# A nanobody against a putative gamma-glutamylcyclotransferase

A tryptophan, with a leucine and a phenylalanine one helical turn away, marked the site on this target, a putative gamma-glutamylcyclotransferase from Sordariomycetes. Loops flanked the helix. All structures here were modeled, so every effect on binding is a prediction rather than a measurement.

Target sequence: MAASSQPRPLFVYGTLRALPLLAWALTGDATKISTVEAFVHPAKVSGYARYTVNYRDYPAVIKKDDHEVDGFILLLETKSQRKKLDDFEGDLYTPTAILATLDDGTTMEADIYLWGGDFEALSTEPWELDTFIKERLEDWLDLFEGMELVGESDTE

Starting nanobody: QVQLVESGGGLVQPGGSLRLSCAASGSTLSDYLRGWYRQAPGKQRELVAHISSRGYIKYADSVKGRFTISRDNAKNTVYLQMNSLKPEDTAVYYCNERPGPKGLGGLRLDDEYTSWGQGTQVTVSS

Co-folded model of the target and the binder:
């Protein structure tokens, strides 16, 4: 079995659900949407809630009974792709094992980016992907245009 | 709040080199973007280079291949190595810090969250 050569499935619930941003994070090119759509599988995770981070464009997830978070399972092909997303999300999030439910009702073990910062930084206001896409995504893509992670390789 | 202090400026001949330092103290963000901007007399401040807390780097086209941005996290310091200097590089160089590549929420409060140093003069002349 070659399971050790593939990264664990990754559940994304926030800004990486915006496909141009996901494309940039994985390839450096926000226009490669069709390339990254192949990794995307709609899913839900129970026992967690998504909240807005105060004064930020992005959300956070924490453990919360009786709540559910919608998002995407990413079936990445290489550990390099996983490292790029871990680096994009940064130190405020801790990859944490969860069980996700796909649209067909099957379940899959995956990692989620669990909030590792101060809970006082979180709002109780809902975070909405459509609002982020409409109002903030272009500014994010402009900021990232031309940025490169030093020493990063696309192999692995 | 973060305080930023630039150093390393000076007078240098064309083709020479300088290394600028930007030391940060006070409150630190785990997710930040630090950069070097420059402003020549009568011109607008322009990006020279910036580096994120995660190591993402961007250069202005005019300095690519000549300037290198780097950081030392233990000293909370960002550096700009400037080689092959030209008279058009003459400017006051400013260091800044703003929230990292994930941006600010809501209605964009960029200027409120950007911190600037006082600047260091670089003069390239024969």
């Amino acid at each position: 079995m070659a399971a050790s050569s593939q990264p664990r499935p990754l559940f994304v619930y926030g800004t990486l659900r915006a496909l141009p941003l996901l494309a940039w994070a994985l390839t450096g090119d926000a226009t490669k949407i069709s390339t990254v759509e192949a990794f995307v599988h709609p899913a839900k995770v129970s026992g967690y809630a998504r909240y807005t981070v105060n004064y930020r464009d992005y959300p956070a997830v924490i453990k919360k009974d009786d709540h559910e978070v919608d998002g995407f399972i990413l079936l990445l092909e290489t550990k390099s792709q996983r490292k790029k997303l871990d680096d994009f999300e940064g130190d405020l999030y801790t990859p944490t094992a969860i069980l996700a439910t796909l649209d067909d009702g099957t379940t899959m073990e995956a990692d989620i980016y669990l909030w590792g910062g101060d809970f006082e930084a979180l709002s109780t206001e809902p975070w909405e992907l459509d609002t982020f896409i409409k109002e903030r995504l272009e500014d994010w893509l402009d900021l990232f245009e031309g940025m490169e992670l030093v020493g990063e390789s696309d192999t692995e | 709040q973060v305080q930023l202090v630039e150093s390393g400026g000076g007078l240098v001949q064309p083709g020479g080199s300088l290394r600028l330092s930007c030391a940060a103290s006070g409150s630190t963000l785990s997710d930040y973007l630090r950069g070097w901007y420059r402003q020549a007399p009568g011109k607008q401040r322009e990006l020279v280079a910036h580096i994120s807390s995660r190591g993402y780097i961007k250069y202005a086209d005019s300095v690519k291949g000549r300037f290198t941005i780097s950081r030392d996290n233990a000293k909370n310091t960002v550096y700009l190595q400037m080689n092959s200097l030209k008279p058009e590089d003459t400017a006051v160089y400013y260091c800044n810090e703003r929230p990292g590549p994930k941006g600010l929420g809501g209605l964009r409060l960029d200027d409120e969250y950007t911190s600037w140093g006082q600047g260091t003069q670089v003069t390239v002349s024969s």

Numbering runs sequentially along each chain, without an antibody scheme. Mutations always refer to the binder. Each candidate was built on and compared with the parent sequence, the best design up to that point.

## The central helix and its neighbors

The first candidate combined L33I, H50T and K102F. Binder L33 (CDR1) had grazed target L143 and M147, and H50 (CDR2) had grazed M147. Binder K102 (CDR3) had lain against target Y58 and W140, forming a salt bridge with E89. Computed binding went up, and this became the parent sequence.

Binder I33 now packed against target L143, while T50 stayed peripheral. F102 gave up the salt bridge but nestled among target Y58, F88, W140 and F144, its backbone hydrogen-bonding to R56 and Y58. Binder Y56 also reached target F144, and binder G103 gained a backbone hydrogen bond to target R56 as G105 lost one to target D57. A ring probably suited these aromatic surroundings better than a charge, although no mutation was isolated.

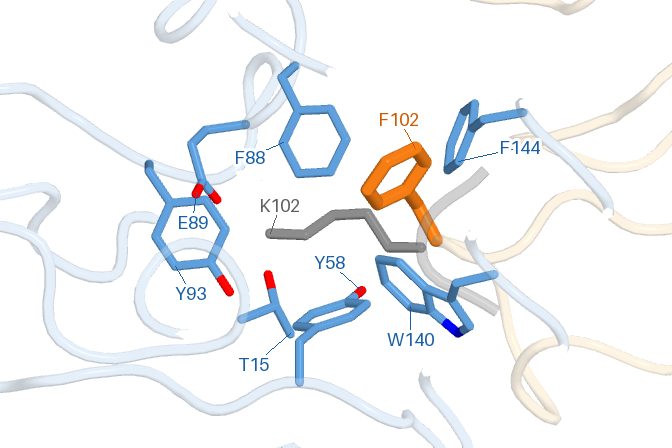
K102F among target Y58, F88, E89, W140 and F144, with the old side chain gray, the new one orange and target residues blue. In every panel, a dashed line is a polar contact in that particular model; the text goes by what most predictions agree on, which may be fewer bonds.

## CDR2 and CDR3 on either side of target F144

Y56L, K58E and R98D came next. In CDR2, binder Y56 had packed against target W24, F144, M147 and L149, while binder K58 had hydrogen-bonded to the backbone of target E145 and rested on G146 and M147. Binder R98 (CDR3) had only brushed target L143. The set was predicted to diminish binding sharply, and no reliable pose emerged. Ring loss or added negative charge near this acidic stretch could have been responsible.

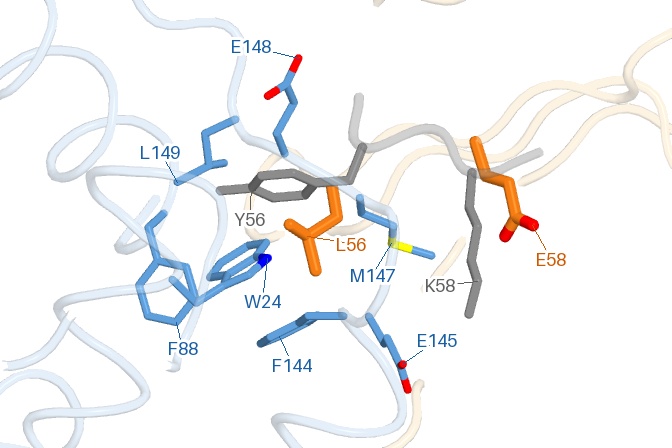
Y56L and K58E beside target W24, F144, E145, M147 and L149.

F102I replaced the binder ring lying among target Y58, F88, W140 and F144. It was expected to hurt badly, and the complex could not be modeled with confidence. Isoleucine is hydrophobic too, so the flat ring's shape and reach probably mattered.

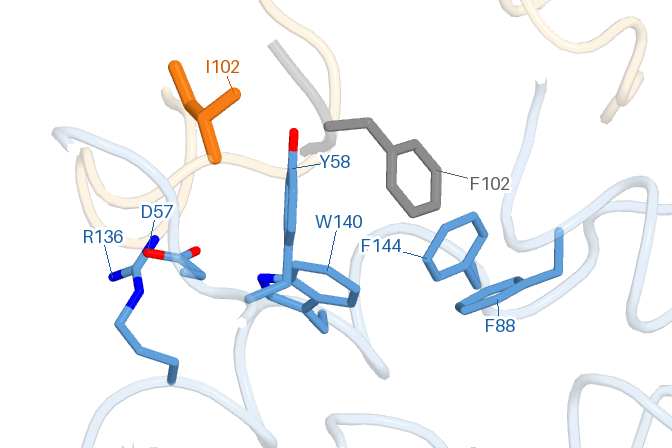
F102I, laid onto the parent's pose, with target Y58, F88, W140 and F144.

Another candidate paired I33T, at the contact with target L143, with Y56N, at the patch around target W24 and M147. Computed binding fell steeply, leaving the pose uncertain. Both mutations put small polar groups against greasy surfaces, a plausible cost at either position.

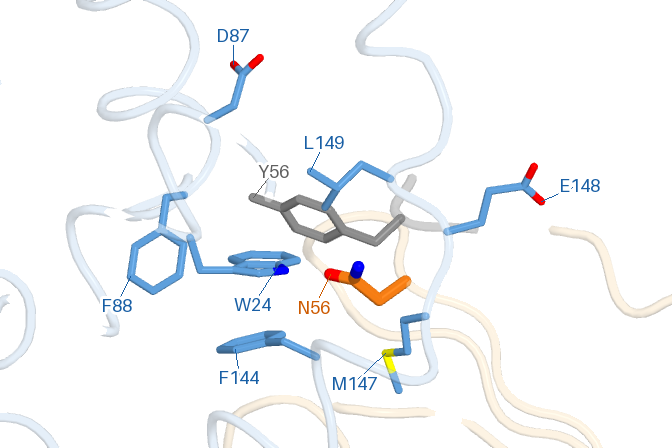
Y56N near target W24, F144, M147 and L149.

F102V put a small branched residue where the ring had met target W140 and its aromatic neighbors. This was predicted to diminish binding and gave no dependable pose. Valine presumably could not fill the space, though nothing explained why it cost less than isoleucine.

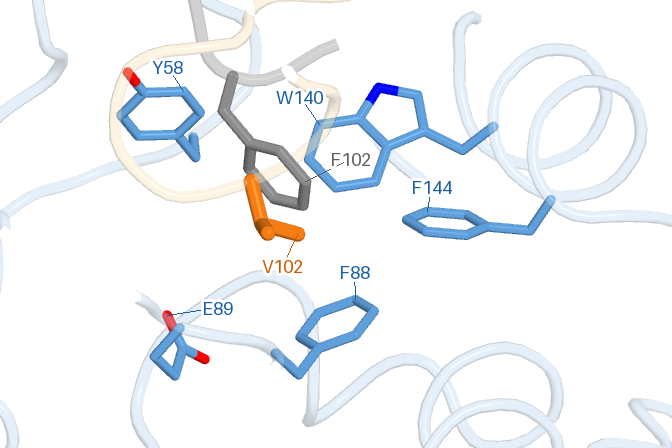
F102V with target Y58, F88, W140 and F144.

G103Y added a side chain to the CDR3 glycine whose backbone had hydrogen-bonded to target R56. Computed binding went down. The tyrosine packed against that arginine, but the hydrogen bond disappeared, as did the backbone pairing of binder G105 with target Y55. Glycine may have allowed a loop shape that tyrosine could not.

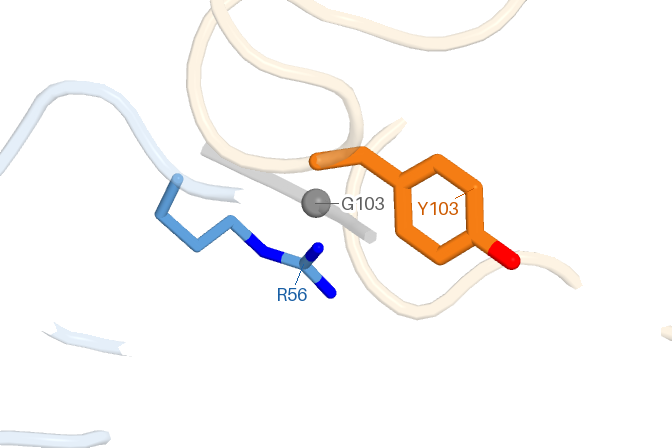
G103Y next to target R56.

Y56L and K58R together altered the binder's contacts with target W24 and the E145–L149 stretch. The pair was expected to hurt greatly, and no convincing pose formed. The positive charge was retained this time, casting suspicion on the missing ring, though arginine's bulk could also have contributed.

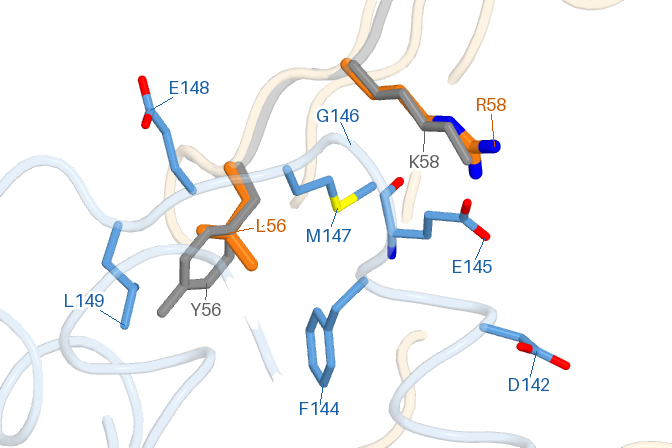
Y56L and K58R beside target F144, E145, G146, M147 and L149.

R54G, Y56F and R98Q were tried together. Binder R54 (CDR2) had hydrogen-bonded to the backbone of target F88, binder Y56 had covered the W24 patch, and R98 had skimmed target L143. Computed binding dropped far below the parent's, with no trustworthy pose. Keeping a ring at binder position 56 was insufficient here, but the effect of losing its hydroxyl could not be separated from losing the arginines.

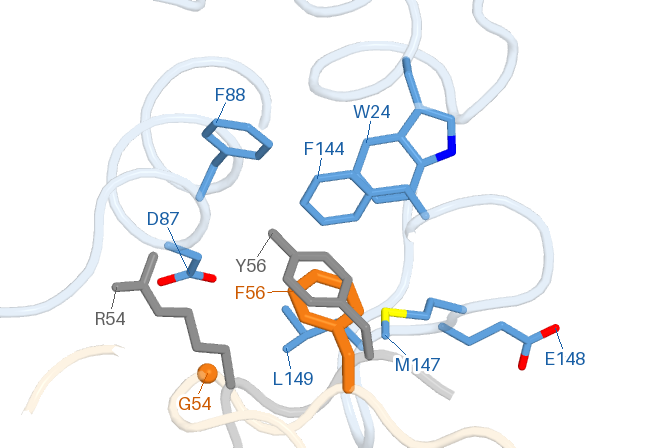
Y56F and R54G near target W24, D87, F88 and M147.

Y56M, I57V and K58Y rewrote the CDR2 segment running along target E145–V150, where binder I57 had paired its backbone with target E148 and touched V150. The combination was predicted to diminish binding. Without a reliable pose, the cause could not be assigned to any one mutation.

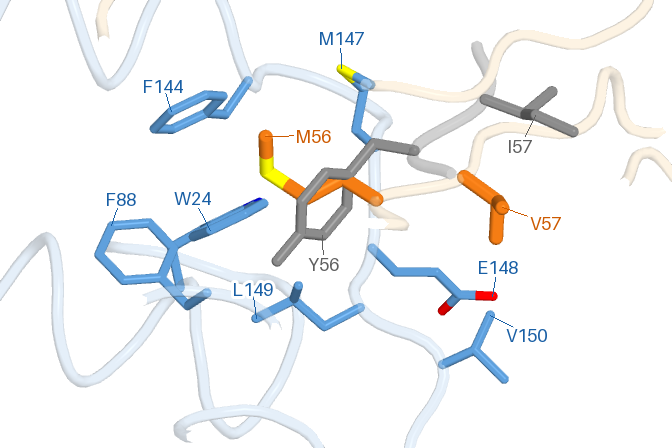
Y56M and I57V with target W24, M147, E148, L149 and V150.

Y56Q alone changed the residue nestled against target W24, F144, M147 and L149. Computed binding went down sharply, and the binder's placement became uncertain. This isolated the position, suggesting that a flexible amide could not replace tyrosine's broad packing face.

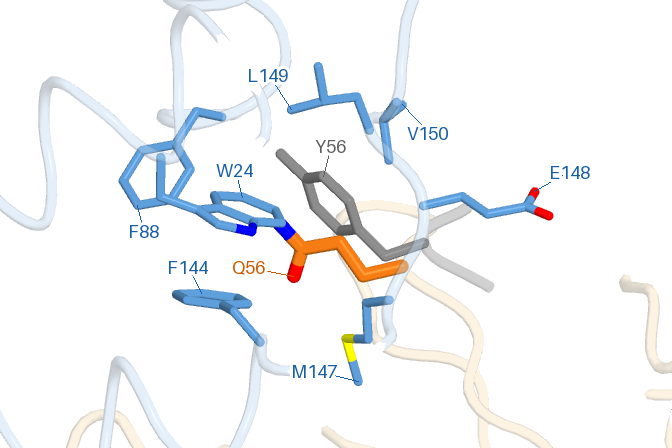
Y56Q facing target W24, F144, M147 and L149.

## The CDR3 loop and the flanks of the helix

R98N, F102A and L109F all fell in CDR3. Binder R98 had been marginal at target L143, F102 had occupied the aromatic cluster, and L109 had lacked a steady contact. They were expected to hurt severely, and no credible pose resulted. Given the single mutations at position 102, removing that ring was the likeliest cause.

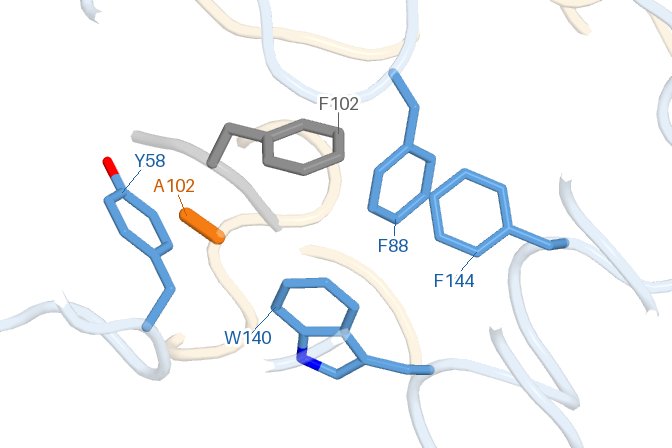
F102A, laid onto the parent's pose, among target Y58, F88, W140 and F144.

R54L, R98Y and L107I changed the binder's hydrogen-bond donor to target F88, its light touch on L143, and a CDR3 residue whose backbone had bonded to target R136. A large fall in computed binding followed, without a settled pose. Leucine cannot make arginine's side-chain hydrogen bond, which was one possible reason.

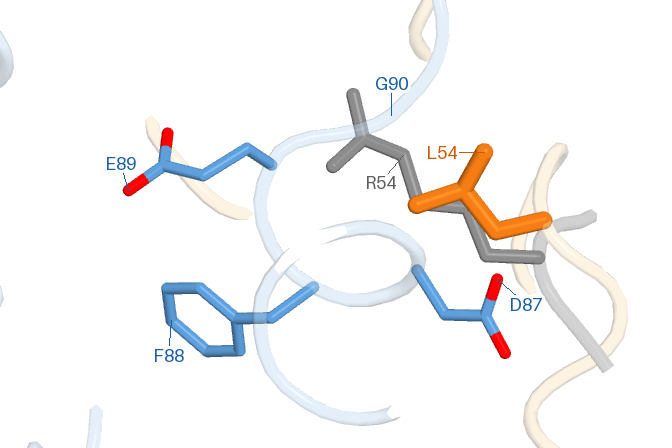
R54L beside target D87, F88, E89 and G90.

P101A and F102Y altered adjacent CDR3 residues. The proline had packed against target W140, L143 and F144, and the phenylalanine against the aromatic cluster. The pair was predicted to diminish binding greatly and yielded no reliable pose. Alanine may have loosened the loop, or the added hydroxyl may have fitted poorly.

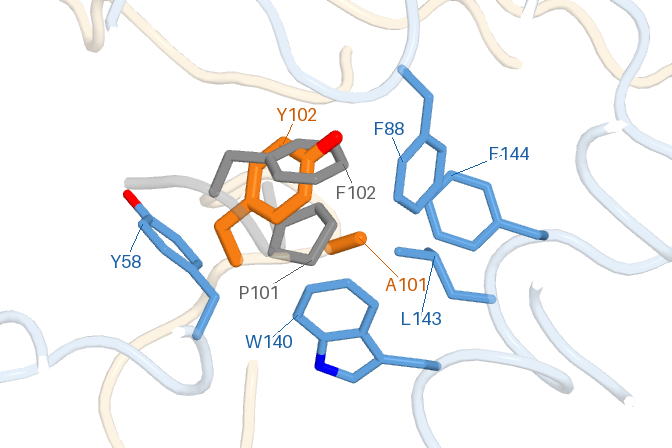
F102Y and P101A, laid onto the parent's pose, with target Y58, F88, W140, L143 and F144.

I33V trimmed one carbon from the CDR1 side chain resting on target L143. It was expected to hurt substantially, and the pose became doubtful. Shorter reach may have mattered, but this modest contact did not explain so large an effect.

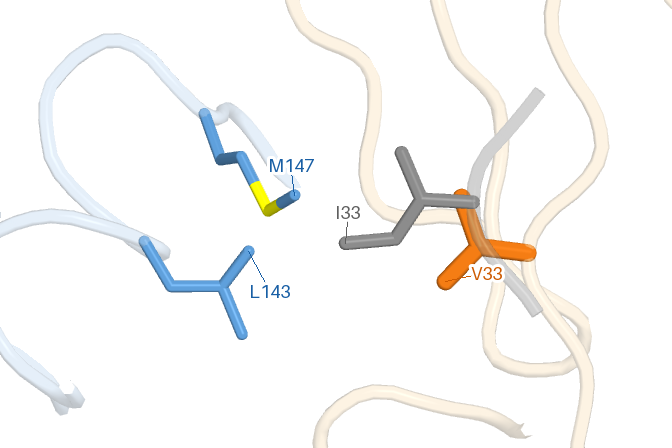
I33V near target L143 and M147.

R54G returned alongside L107P, at the binder residues that had hydrogen-bonded to target F88 and R136, respectively. Computed binding plunged, and no dependable pose was found. Glycine has no side chain and proline no backbone NH, so either bond could have been lost.

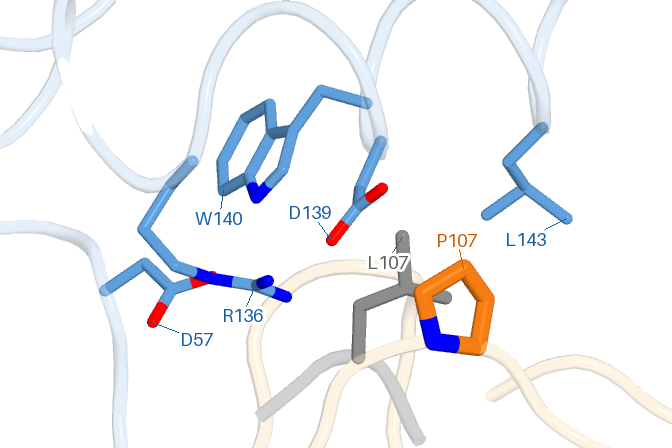
L107P with target R136, D139, W140 and L143.

## The target loops around M147 and Y55

S52T added a methyl group to a CDR2 serine that had made no steady contact. It was predicted to boost binding greatly and was carried into the parent sequence. T52 packed against target M147, and binder T50 now did too. The methyl probably filled a gap beside the methionine while preserving the hydroxyl.

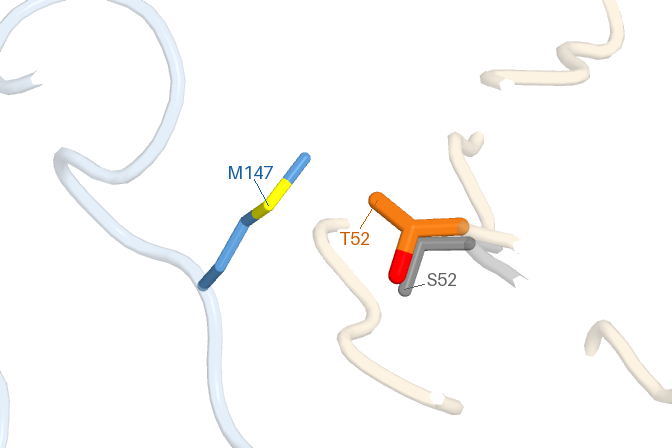
S52T next to target M147.

I57Y and L104F were then added. Binder I57 had paired with the backbone of target E148 and touched V150, while binder L104 (CDR3) had lain on target Y55 and R56. Computed binding went up, and both were kept. Binder Y57 retained the backbone pairing, added a hydrogen bond to target E148, and packed along E148, L149 and V150. F104 kept the same partners, which could suit a ring through stacking. The added contacts pointed to Y57, but neither mutation was tested alone.

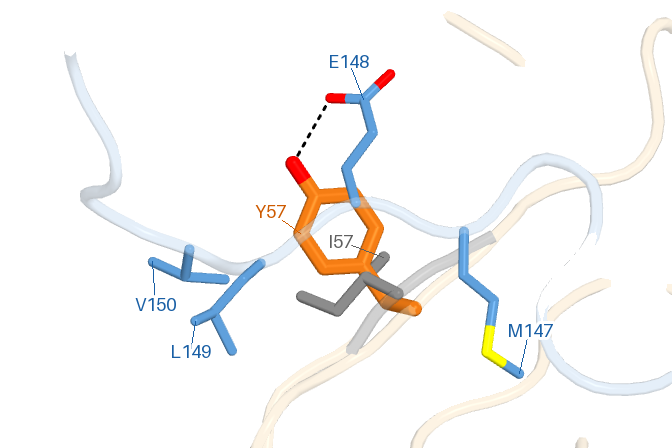
I57Y along target M147, E148, L149 and V150.

## What the predictions favor at this site

The best design carried L33I, H50T, S52T, I57Y, K102F and L104F. Its computed binding was far above that of the start, with a confidently modeled interface.

Final nanobody: QVQLVESGGGLVQPGGSLRLSCAASGSTLSDYIRGWYRQAPGKQRELVATITSRGYYKYADSVKGRFTISRDNAKNTVYLQMNSLKPEDTAVYYCNERPGPFGFGGLRLDDEYTSWGQGTQVTVSS

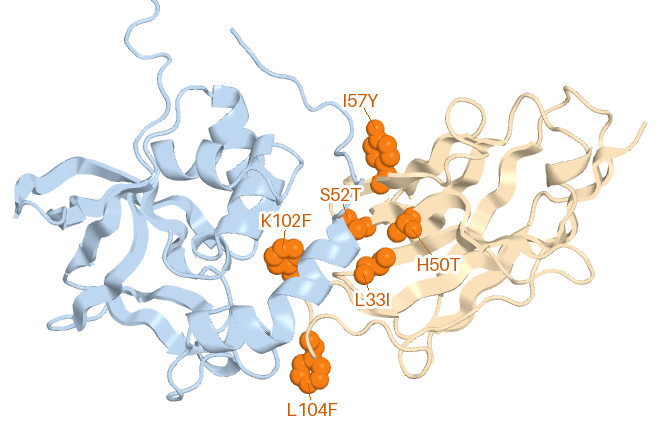
The final complex, with the target pale blue, the binder pale orange and side chains that differ from the start as orange spheres.

The predictions favor two aromatic anchors on the binder: F102 in the cluster around target W140, and Y56 on the patch around target W24 and M147. They also favor close packing from I33 against target L143 and T52 against target M147, and glycine at 103, where CDR3 follows the target's backbone. Rings at binder 57 and 104 were favored as a pair. Keeping binder R54, K58, P101 and L107 is prudent, although these were changed only in combinations.

The predictions argue against aliphatic replacements at binder 102, small or flexible polar residues at 56, a shorter side chain at 33, and bulk at 103.